Designing a minibinder against peptidoglycan-associated protein

The target is bacterial peptidoglycan-associated protein: MKMTEPVKSEPVMTSKVEKENKAGSSPMAEGSAEKMVKAEPVKSEPVMAKDELTALVEKEGKLYTIYFEFDRSFIRDDMKSFLEKNAAWLKKNSAVKVKIEGHCDERGSNEYNIALGDRRAQSANKYLVNLGVDASRVSTVSYGEEKSACSAHGEDCWSKNRRAEFVVAR

The starting binder has 68 residues: GESEEEEAELEAEIAETLAILEGLMDDLDNADQNGDEEALAEAKRKHRYYLAKLNRLVARRKEIRARQ

Predicted structure:
């Protein structure tokens, strides 16, 4: 769920993460149980022919999207690693600017959702700047509920709309 | 005109209500991140009240505009 991480030293181990619960390094019960999935937790990704995020930017013009809880604009703990990867990519690609687009699901009025989307984009902006991305390279805009990624009614769709997208620009 | 003045007063009330809601969005985020359950419950109650108010004001504005 939500464990806020202080920004101290960055490489959190990330592991990665789902929402769970704390410290998932505990279950060592042995005995031919199924293996836990943390088979490759460290980021010792082998040298890859191409960086996954670079490929995403080349294909879609966007960095990783992050998602929010209903009526909230703080950064979820499980989204922080995606922001860290976005920030690292931006620092490696120093000529690139990014526009953070904030979005909401359909619940609420348009006016409310424009304000909430703006706060989501600003939260992501502040997080990138705290990770060392130059503030002049980051801009924000809110589309509220007006550019939905999914139009069905229900949480499966609404969760996909509560998001900030990171559009690469010059 | 009366309709124009009524819409202007409504827009002002919408803006005021939205400003209150923006402060409550901060309260929700802060209470949630701090684990302060009492503050969270209070912020949720206020947020729900003002969101309902905003929705009624916006619905009334839509009604006024439809008469034009």
């Amino acid at each position: 769920m939500k464990m806020t991480e202080p920004v101290k030293s960055e490489p959190v181990m990330t592991s990665k993460v789902e929402k769970e619960n704390k410290a998932g390094s505990s279950p060592m019960a042995e005995g031919s149980a199924e293996k836990m999935v943390k088979a490759e937790p460290v980021k010792s990704e082998p040298v890859m022919a191409k960086d996954e995020l670079t490929a995403l930017v080349e294909k879609e013009g966007k960095l990783y999207t992050i998602y929010f809880e209903f009526d909230r604009s703080f950064i979820r703990d499980d989204m922080k690693s995606f922001l860290e990867k976005n920030a690292a990519w931006l620092k490696k690609n120093s000529a690139v600017k990014v526009k953070i687009e904030g979005h909401c699901d359909e619940r609420g009025s348009n006016e409310y959702n424009i304000a909430l989307g703006d706060r989501r984009a600003q939260s992501a902006n502040k997080y990138l700047v705290n990770l060392g991305v130059d503030a002049s390279r980051v801009s924000t805009v809110s589309y509220g509920e007006e550019k939905s990624a999914c139009s069905a009614h229900g949480e499966d769709c609404w969760s996909k709309n509560r998001r900030a997208e990171f559009v690469v620009a010059r | 005109g009366e309709s124009e003045e009524e819409e202007a007063e409504l827009e002002a009330e919408i803006a005021e209500t939205l400003a209150i809601l923006e402060g409550l969005m901060d309260d929700l985020d802060n209470a949630d991140q701090n684990g302060d359950e009492e503050a969270l419950a209070e912020a949720k109650r206020k947020h729900r009240y003002y969101l309902a108010k905003l929705n009624r004001l916006v619905a009334r504005r839509k009604e006024i505009r439809a008469r034009q």

Every structure and outcome here is a computed prediction, and none has been measured in a laboratory.

What happens with Gln33Lys + Leu40His? In the starting binder, our parent sequence, Gln33 on helix 1 rests against target Phe74, while Leu40 on helix 2 only grazes target Arg72.

Prediction: The pair is strongly disfavored by the calculation, and no reliable binding arrangement emerges. Disturbing the Phe74 contact may contribute, but the two changes cannot be separated.

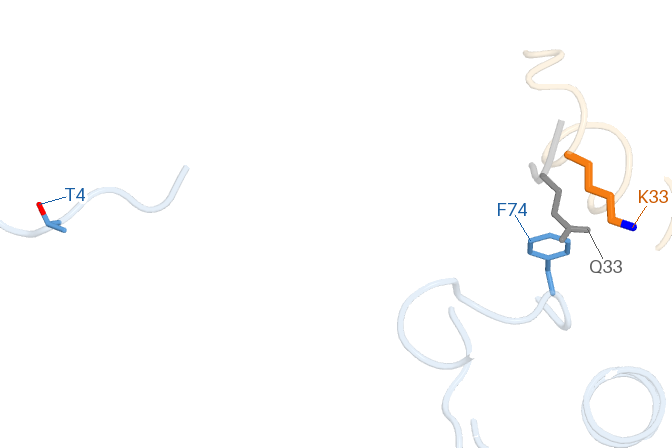
Gln33Lys is shown with target Thr4 and Phe74, with the old side chain gray, the new one orange and target residues blue. Only one of the repeated predictions is pictured each time, with dashes for its possible hydrogen bonds; a bond that most other predictions lack is treated as absent in the text.

What does Asp32Gln do? On binder helix 1, Asp32 forms a salt bridge with target Arg72 and leans on Phe74.

Prediction: Modelled affinity falls. Glutamine still touches Phe74, but the salt bridge disappears, as does a hydrogen bond from binder Asp29 to the backbone of target Ser73. These losses probably outweigh a new contact between binder Leu21 and target Tyr112.

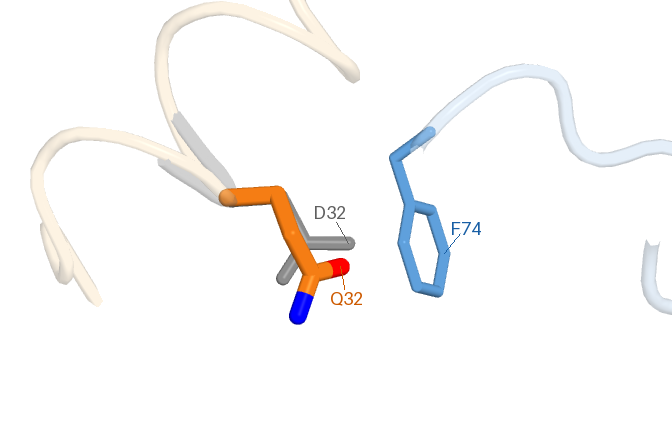
Asp32Gln appears beside target Phe74, with the old binder laid onto the new pose.

How does Glu22Asp + Leu28Glu fare? Both positions lie on helix 1, where Glu22 meets target Ala115 and Leu28 lies against target Arg72.

Prediction: Computed affinity falls sharply, and the binder has no dependable placement. An acid near arginine sounds attractive, but it replaces a nonpolar contact, and aspartate suits helices less well than glutamate. Either could be responsible.

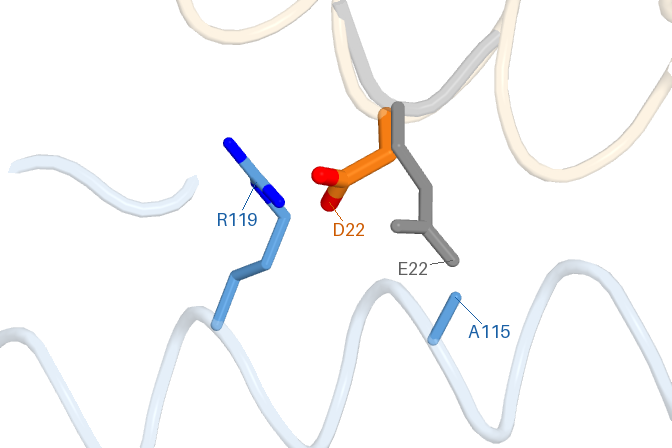
Glu22Asp is overlaid on the earlier pose, with target Ala115 and Arg119.

And Asp29Leu + Asp32Phe? Asp29, on helix 1, hydrogen-bonds to the backbone and side chain of target Ser73 and touches Phe74, while binder Asp32 pairs with target Arg72.

Prediction: The calculation strongly disfavors this variant and settles on no clear complex. Neither new side chain can supply those polar interactions, which is a likely cause.

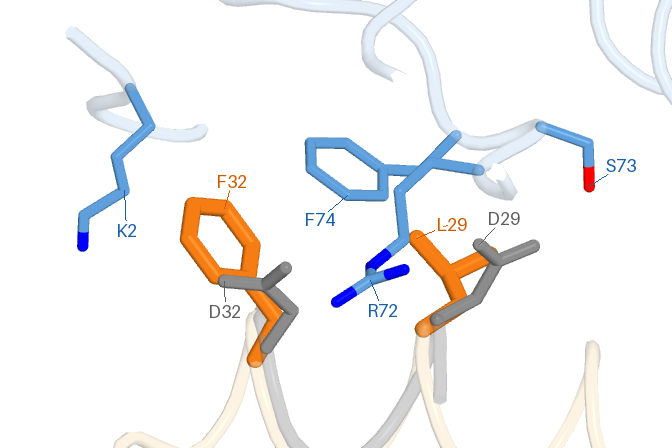
Asp29Leu + Asp32Phe is overlaid on the earlier pose, with target Lys2, Arg72, Ser73 and Phe74.

What about Ala12Glu + Asp26Ala, both on helix 1? Ala12 has no lasting contact with the target, whereas Asp26 forms a salt bridge with target Arg119.

Prediction: Expected affinity rises, and this variant becomes the parent sequence. Glu12 makes no steady contact either, and Ala26 only brushes Arg119. The contacts do not explain the gain, though alanine's preference for helices might contribute.

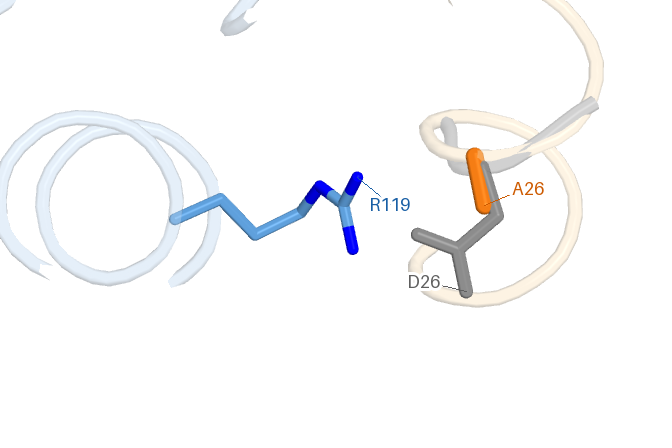
Asp26Ala is shown with target Arg119.

What follows from Glu22Trp? The binder's glutamate sits against Ala115 on a target helix.

Prediction: The change is favored by the calculation and carried forward. Tryptophan spreads across target Ala115, Asp118, Arg119 and Gln122, and binder Asp29 gains a hydrogen bond to the backbone of target Phe74. The broad ring probably helps by covering more of that helix.

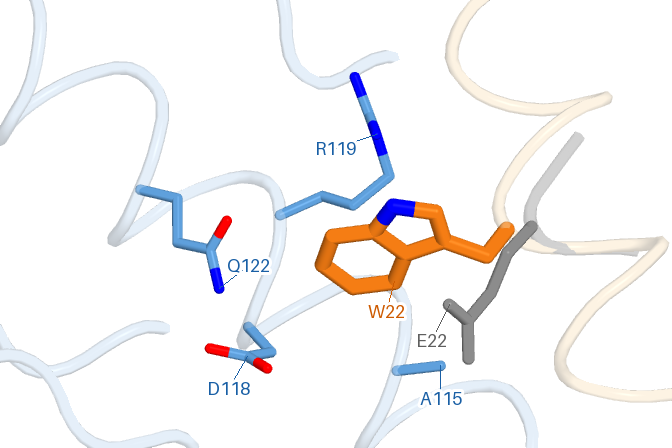
Glu22Trp is shown with target Ala115, Asp118, Arg119 and Gln122.

How does Asp32Tyr compare with this parent? It places an aromatic ring where aspartate contacts target Arg72 and Phe74.

Prediction: Modelled affinity drops steeply, with no trustworthy pose. Tyrosine removes the negative charge and may also be too bulky beside this target loop.

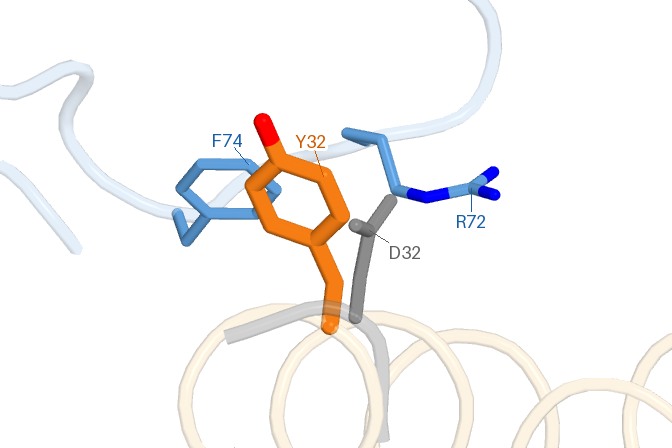
Asp32Tyr is overlaid on the earlier pose, with target Arg72 and Phe74.

What would you expect from Val58Ser? Val58, on binder helix 2, rests against target Glu111.

Prediction: Computed affinity falls. Serine hydrogen-bonds to Glu111, but binder Trp22 loses touch with target Asp118 and Gln122. A new hydrogen bond must compete with water and may not repay the lost packing.

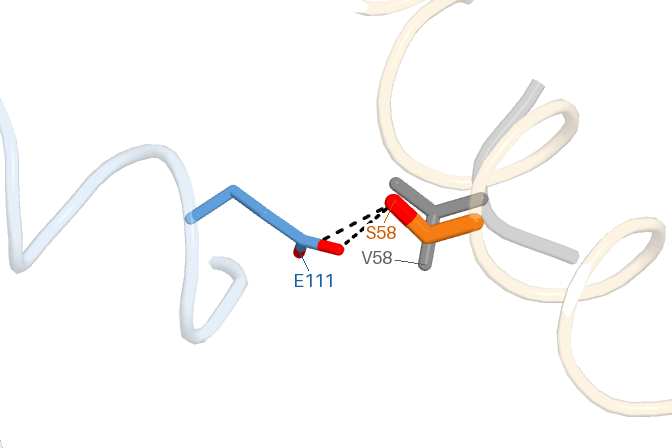
Val58Ser is shown with target Glu111.

Where does Leu28Gln take us? The binder's leucine lies along target Arg72.

Prediction: The variant is heavily disfavored by the calculation. Glutamine hydrogen-bonds to Arg72, but binder Trp22, Asp29 and Gln33 lose their respective contacts with target Asp118, the Ser73 backbone and Phe74. Leucine's nonpolar bulk probably helps seat the whole helix.

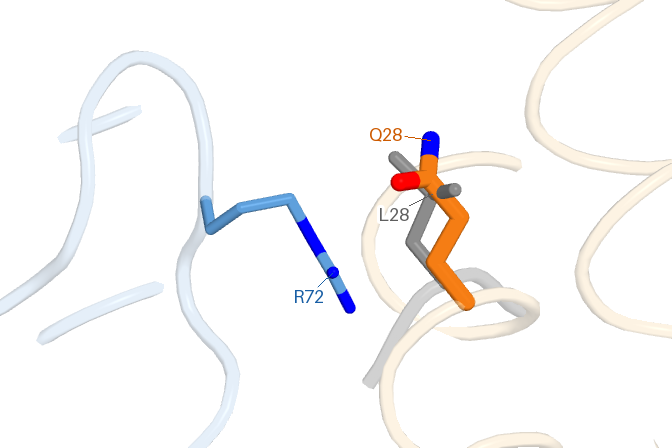
Leu28Gln appears beside target Arg72, with the old binder laid onto the new pose.

What does Asn55Thr do? This helix 2 asparagine makes only glancing contact with target Ser109.

Prediction: Expected affinity falls a long way, and the binder's placement becomes uncertain. So faint a contact does not explain this. Threonine branches close to the backbone, which may suit the helix poorly.

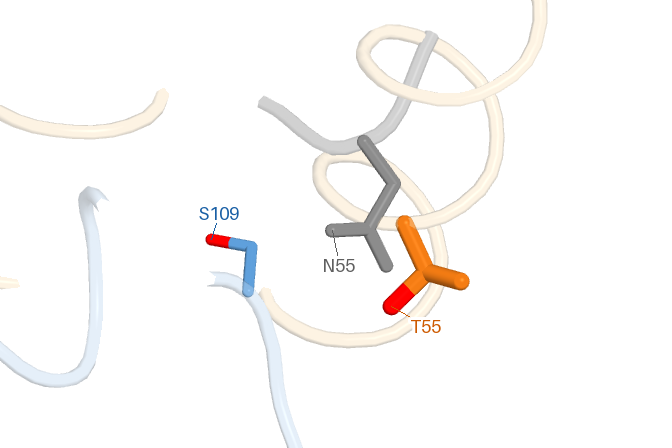
Asn55Thr is shown with target Ser109.

How about Gln33Lys + Lys44Gln? Gln33 touches target Phe74, and Lys44 on helix 2 holds a positive charge close to that of target Arg72.

Prediction: The calculation strongly disfavors the pair. Lys33 still meets Phe74 and Gln44 skims Arg72, but binder Leu28 loses its contact with that arginine. Any relief from repulsion seems outweighed, perhaps by this lost packing or by the new charge at position 33.

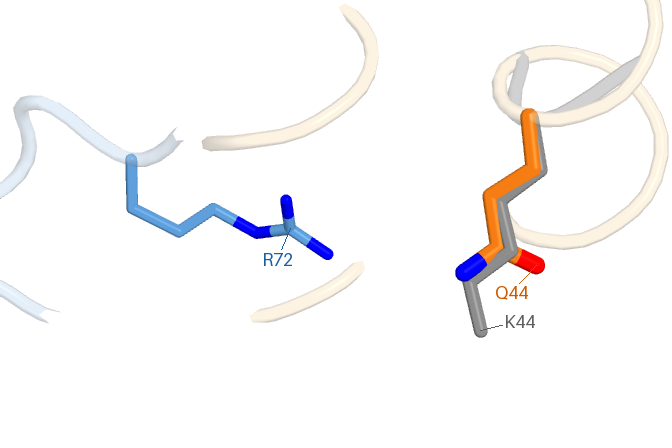
Lys44Gln appears beside target Arg72, with the old binder laid onto the new pose.

What comes of Leu18Phe + Asn55Val? Leu18 on helix 1 presses against target Glu111, while Asn55 just reaches target Ser109.

Prediction: Modelled affinity falls sharply, leaving no convincing complex. Valine branches like threonine, which fits the earlier inference about position 55, although the larger ring at position 18 could also interfere.

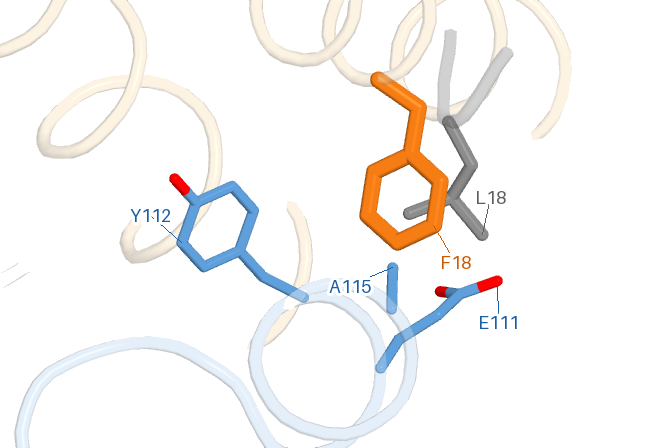
Leu18Phe is shown with target Glu111, Tyr112 and Ala115.

And Trp22Val + Leu28Ala? Trp22 covers target Ala115, Asp118, Arg119 and Gln122, and Leu28 meets target Arg72.

Prediction: There is a large fall in computed affinity. Val22 reaches only Arg119, and Ala28 scarcely meets Arg72. Binder Met25 and Asp29 also lose packing against target Ala115 and Ser73, respectively. Together, the smaller side chains probably leave the interface underfilled.

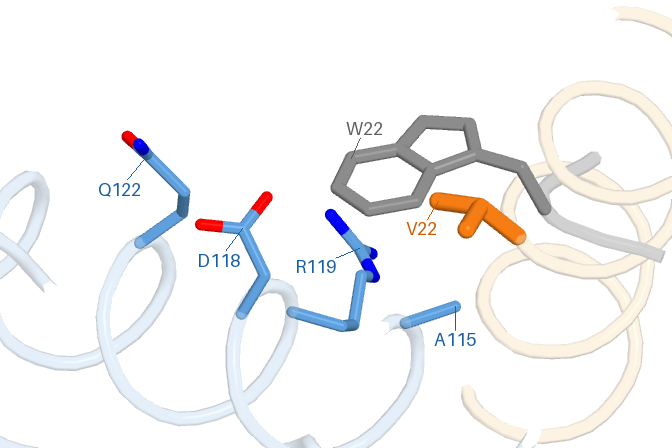
Trp22Val is shown with target Ala115, Asp118, Arg119 and Gln122.

How does Leu51Met fare? Leu51, on binder helix 2, lies against target Tyr112.

Prediction: Expected affinity rises, and Met51 joins the parent sequence. It touches the same tyrosine, so no new partner explains the gain. Its flexible, unbranched chain may simply fit the ring better.

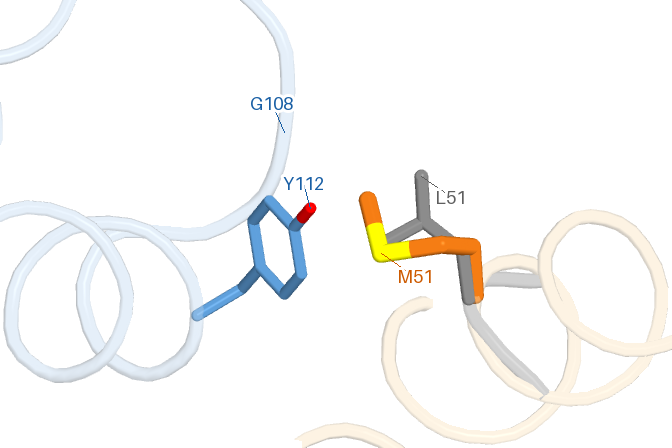
Leu51Met appears with target Gly108 and Tyr112, with the old binder laid onto the new pose.

What happens with Asp32Glu? It lengthens by one carbon the binder side chain that pairs with target Arg72 and touches Phe74.

Prediction: This change is strongly disfavored by the calculation. Both contacts survive, but the binder shifts on the target. Taken with the other replacements here, this suggests that aspartate's short reach matters and that charge alone is not enough.

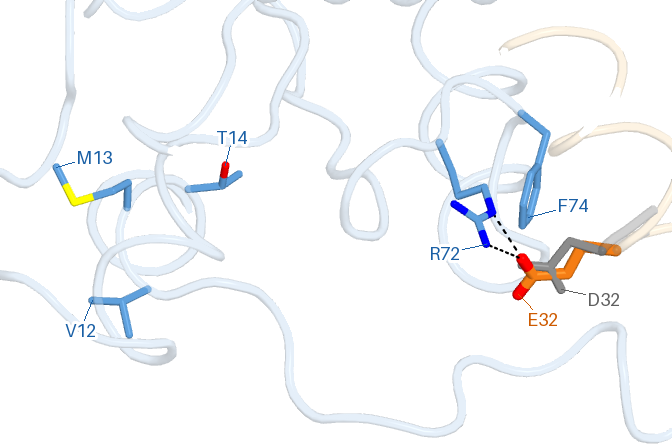
Asp32Glu is shown with target Val12, Met13, Thr14, Arg72 and Phe74.

What about Asp29Glu + Gln33Arg? In this parent, Asp29 hydrogen-bonds to the side chain of target Ser73 and the backbones of Ser73 and Phe74, and forms a salt bridge with target Arg119. Binder Gln33 leans on Phe74.

Prediction: Modelled affinity drops steeply, and no reliable arrangement is found. A longer acid may miss those closely spaced hydrogen bonds, or the new arginine may be unwelcome near target Arg72.

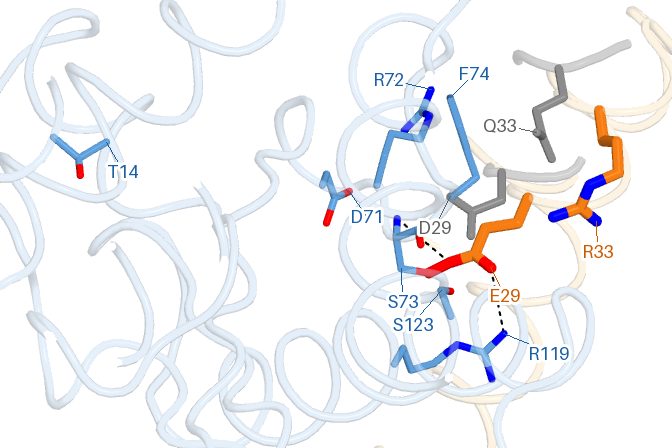
Asp29Glu + Gln33Arg is shown with target Thr14, Asp71, Arg72, Ser73, Phe74, Arg119 and Ser123.

What would you expect from Leu54Met + Ile64Ala, both on helix 2? Leu54 rests on target Tyr112, while Ile64 has no consistent partner on the target.

Prediction: The calculation favors the pair, and both changes are kept. The binder shifts, Met54 only grazes target Ser109, and Ala64 makes no steady contact. Binder His47 gains a contact with target Asp71, so the new seating may be the benefit, though neither change can be credited alone.

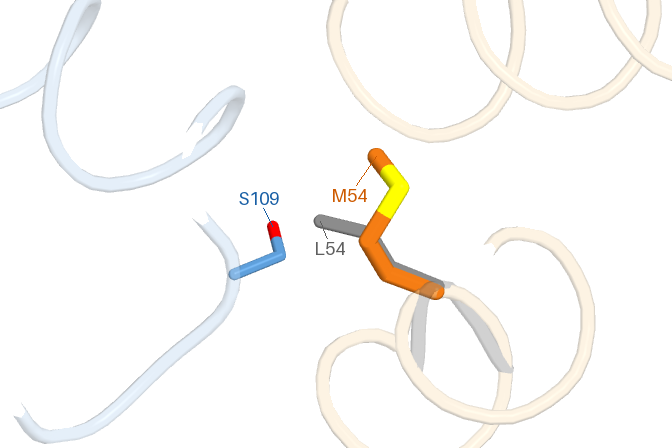
Leu54Met appears beside target Ser109, with the old binder laid onto the new pose.

The best design overall carries Ala12Glu + Glu22Trp + Asp26Ala + Leu51Met + Leu54Met + Ile64Ala, and its predicted affinity is far above that of the starting binder: GESEEEEAELEEEIAETLAILWGLMADLDNADQNGDEEALAEAKRKHRYYMAKMNRLVARRKEARARQ

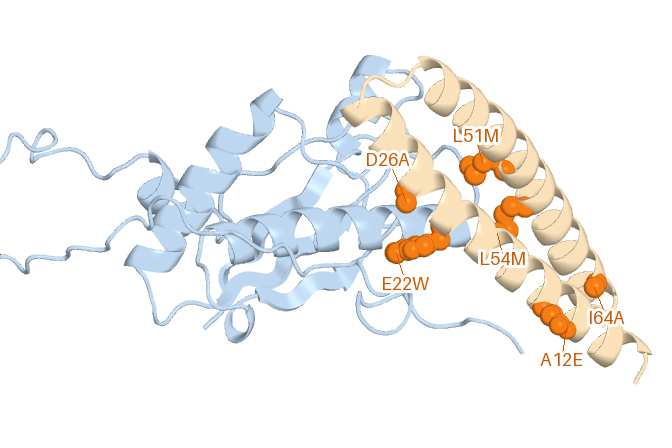
The final complex shows the target in pale blue and the binder in pale orange, with side chains that differ from the start as orange spheres.

So what does this target want from a binder? At the target loop from Arg72 to Phe74, the predictions favor short acids on the binder: Asp29 for hydrogen bonds and Asp32 for the salt bridge. Nonpolar Leu28 and neutral Gln33 pack alongside them.

Along the target helix, they favor substantial, mostly nonpolar side chains. Binder Trp22 covers target Ala115 and Arg119, and binder Met51 meets target Tyr112, each supported by a single change. Binder Leu21, Met25 and His47 also gather around that tyrosine, and binder Leu18 and Arg61 engage target Glu111, although none of these is tested alone.

The predictions argue against lengthening or neutralizing the two aspartates, making position 28 or 58 polar, shrinking positions 22 and 28 together, and placing a side chain that branches near the backbone at position 55. Where a new hydrogen bond comes at the cost of packing, they favor keeping the packing.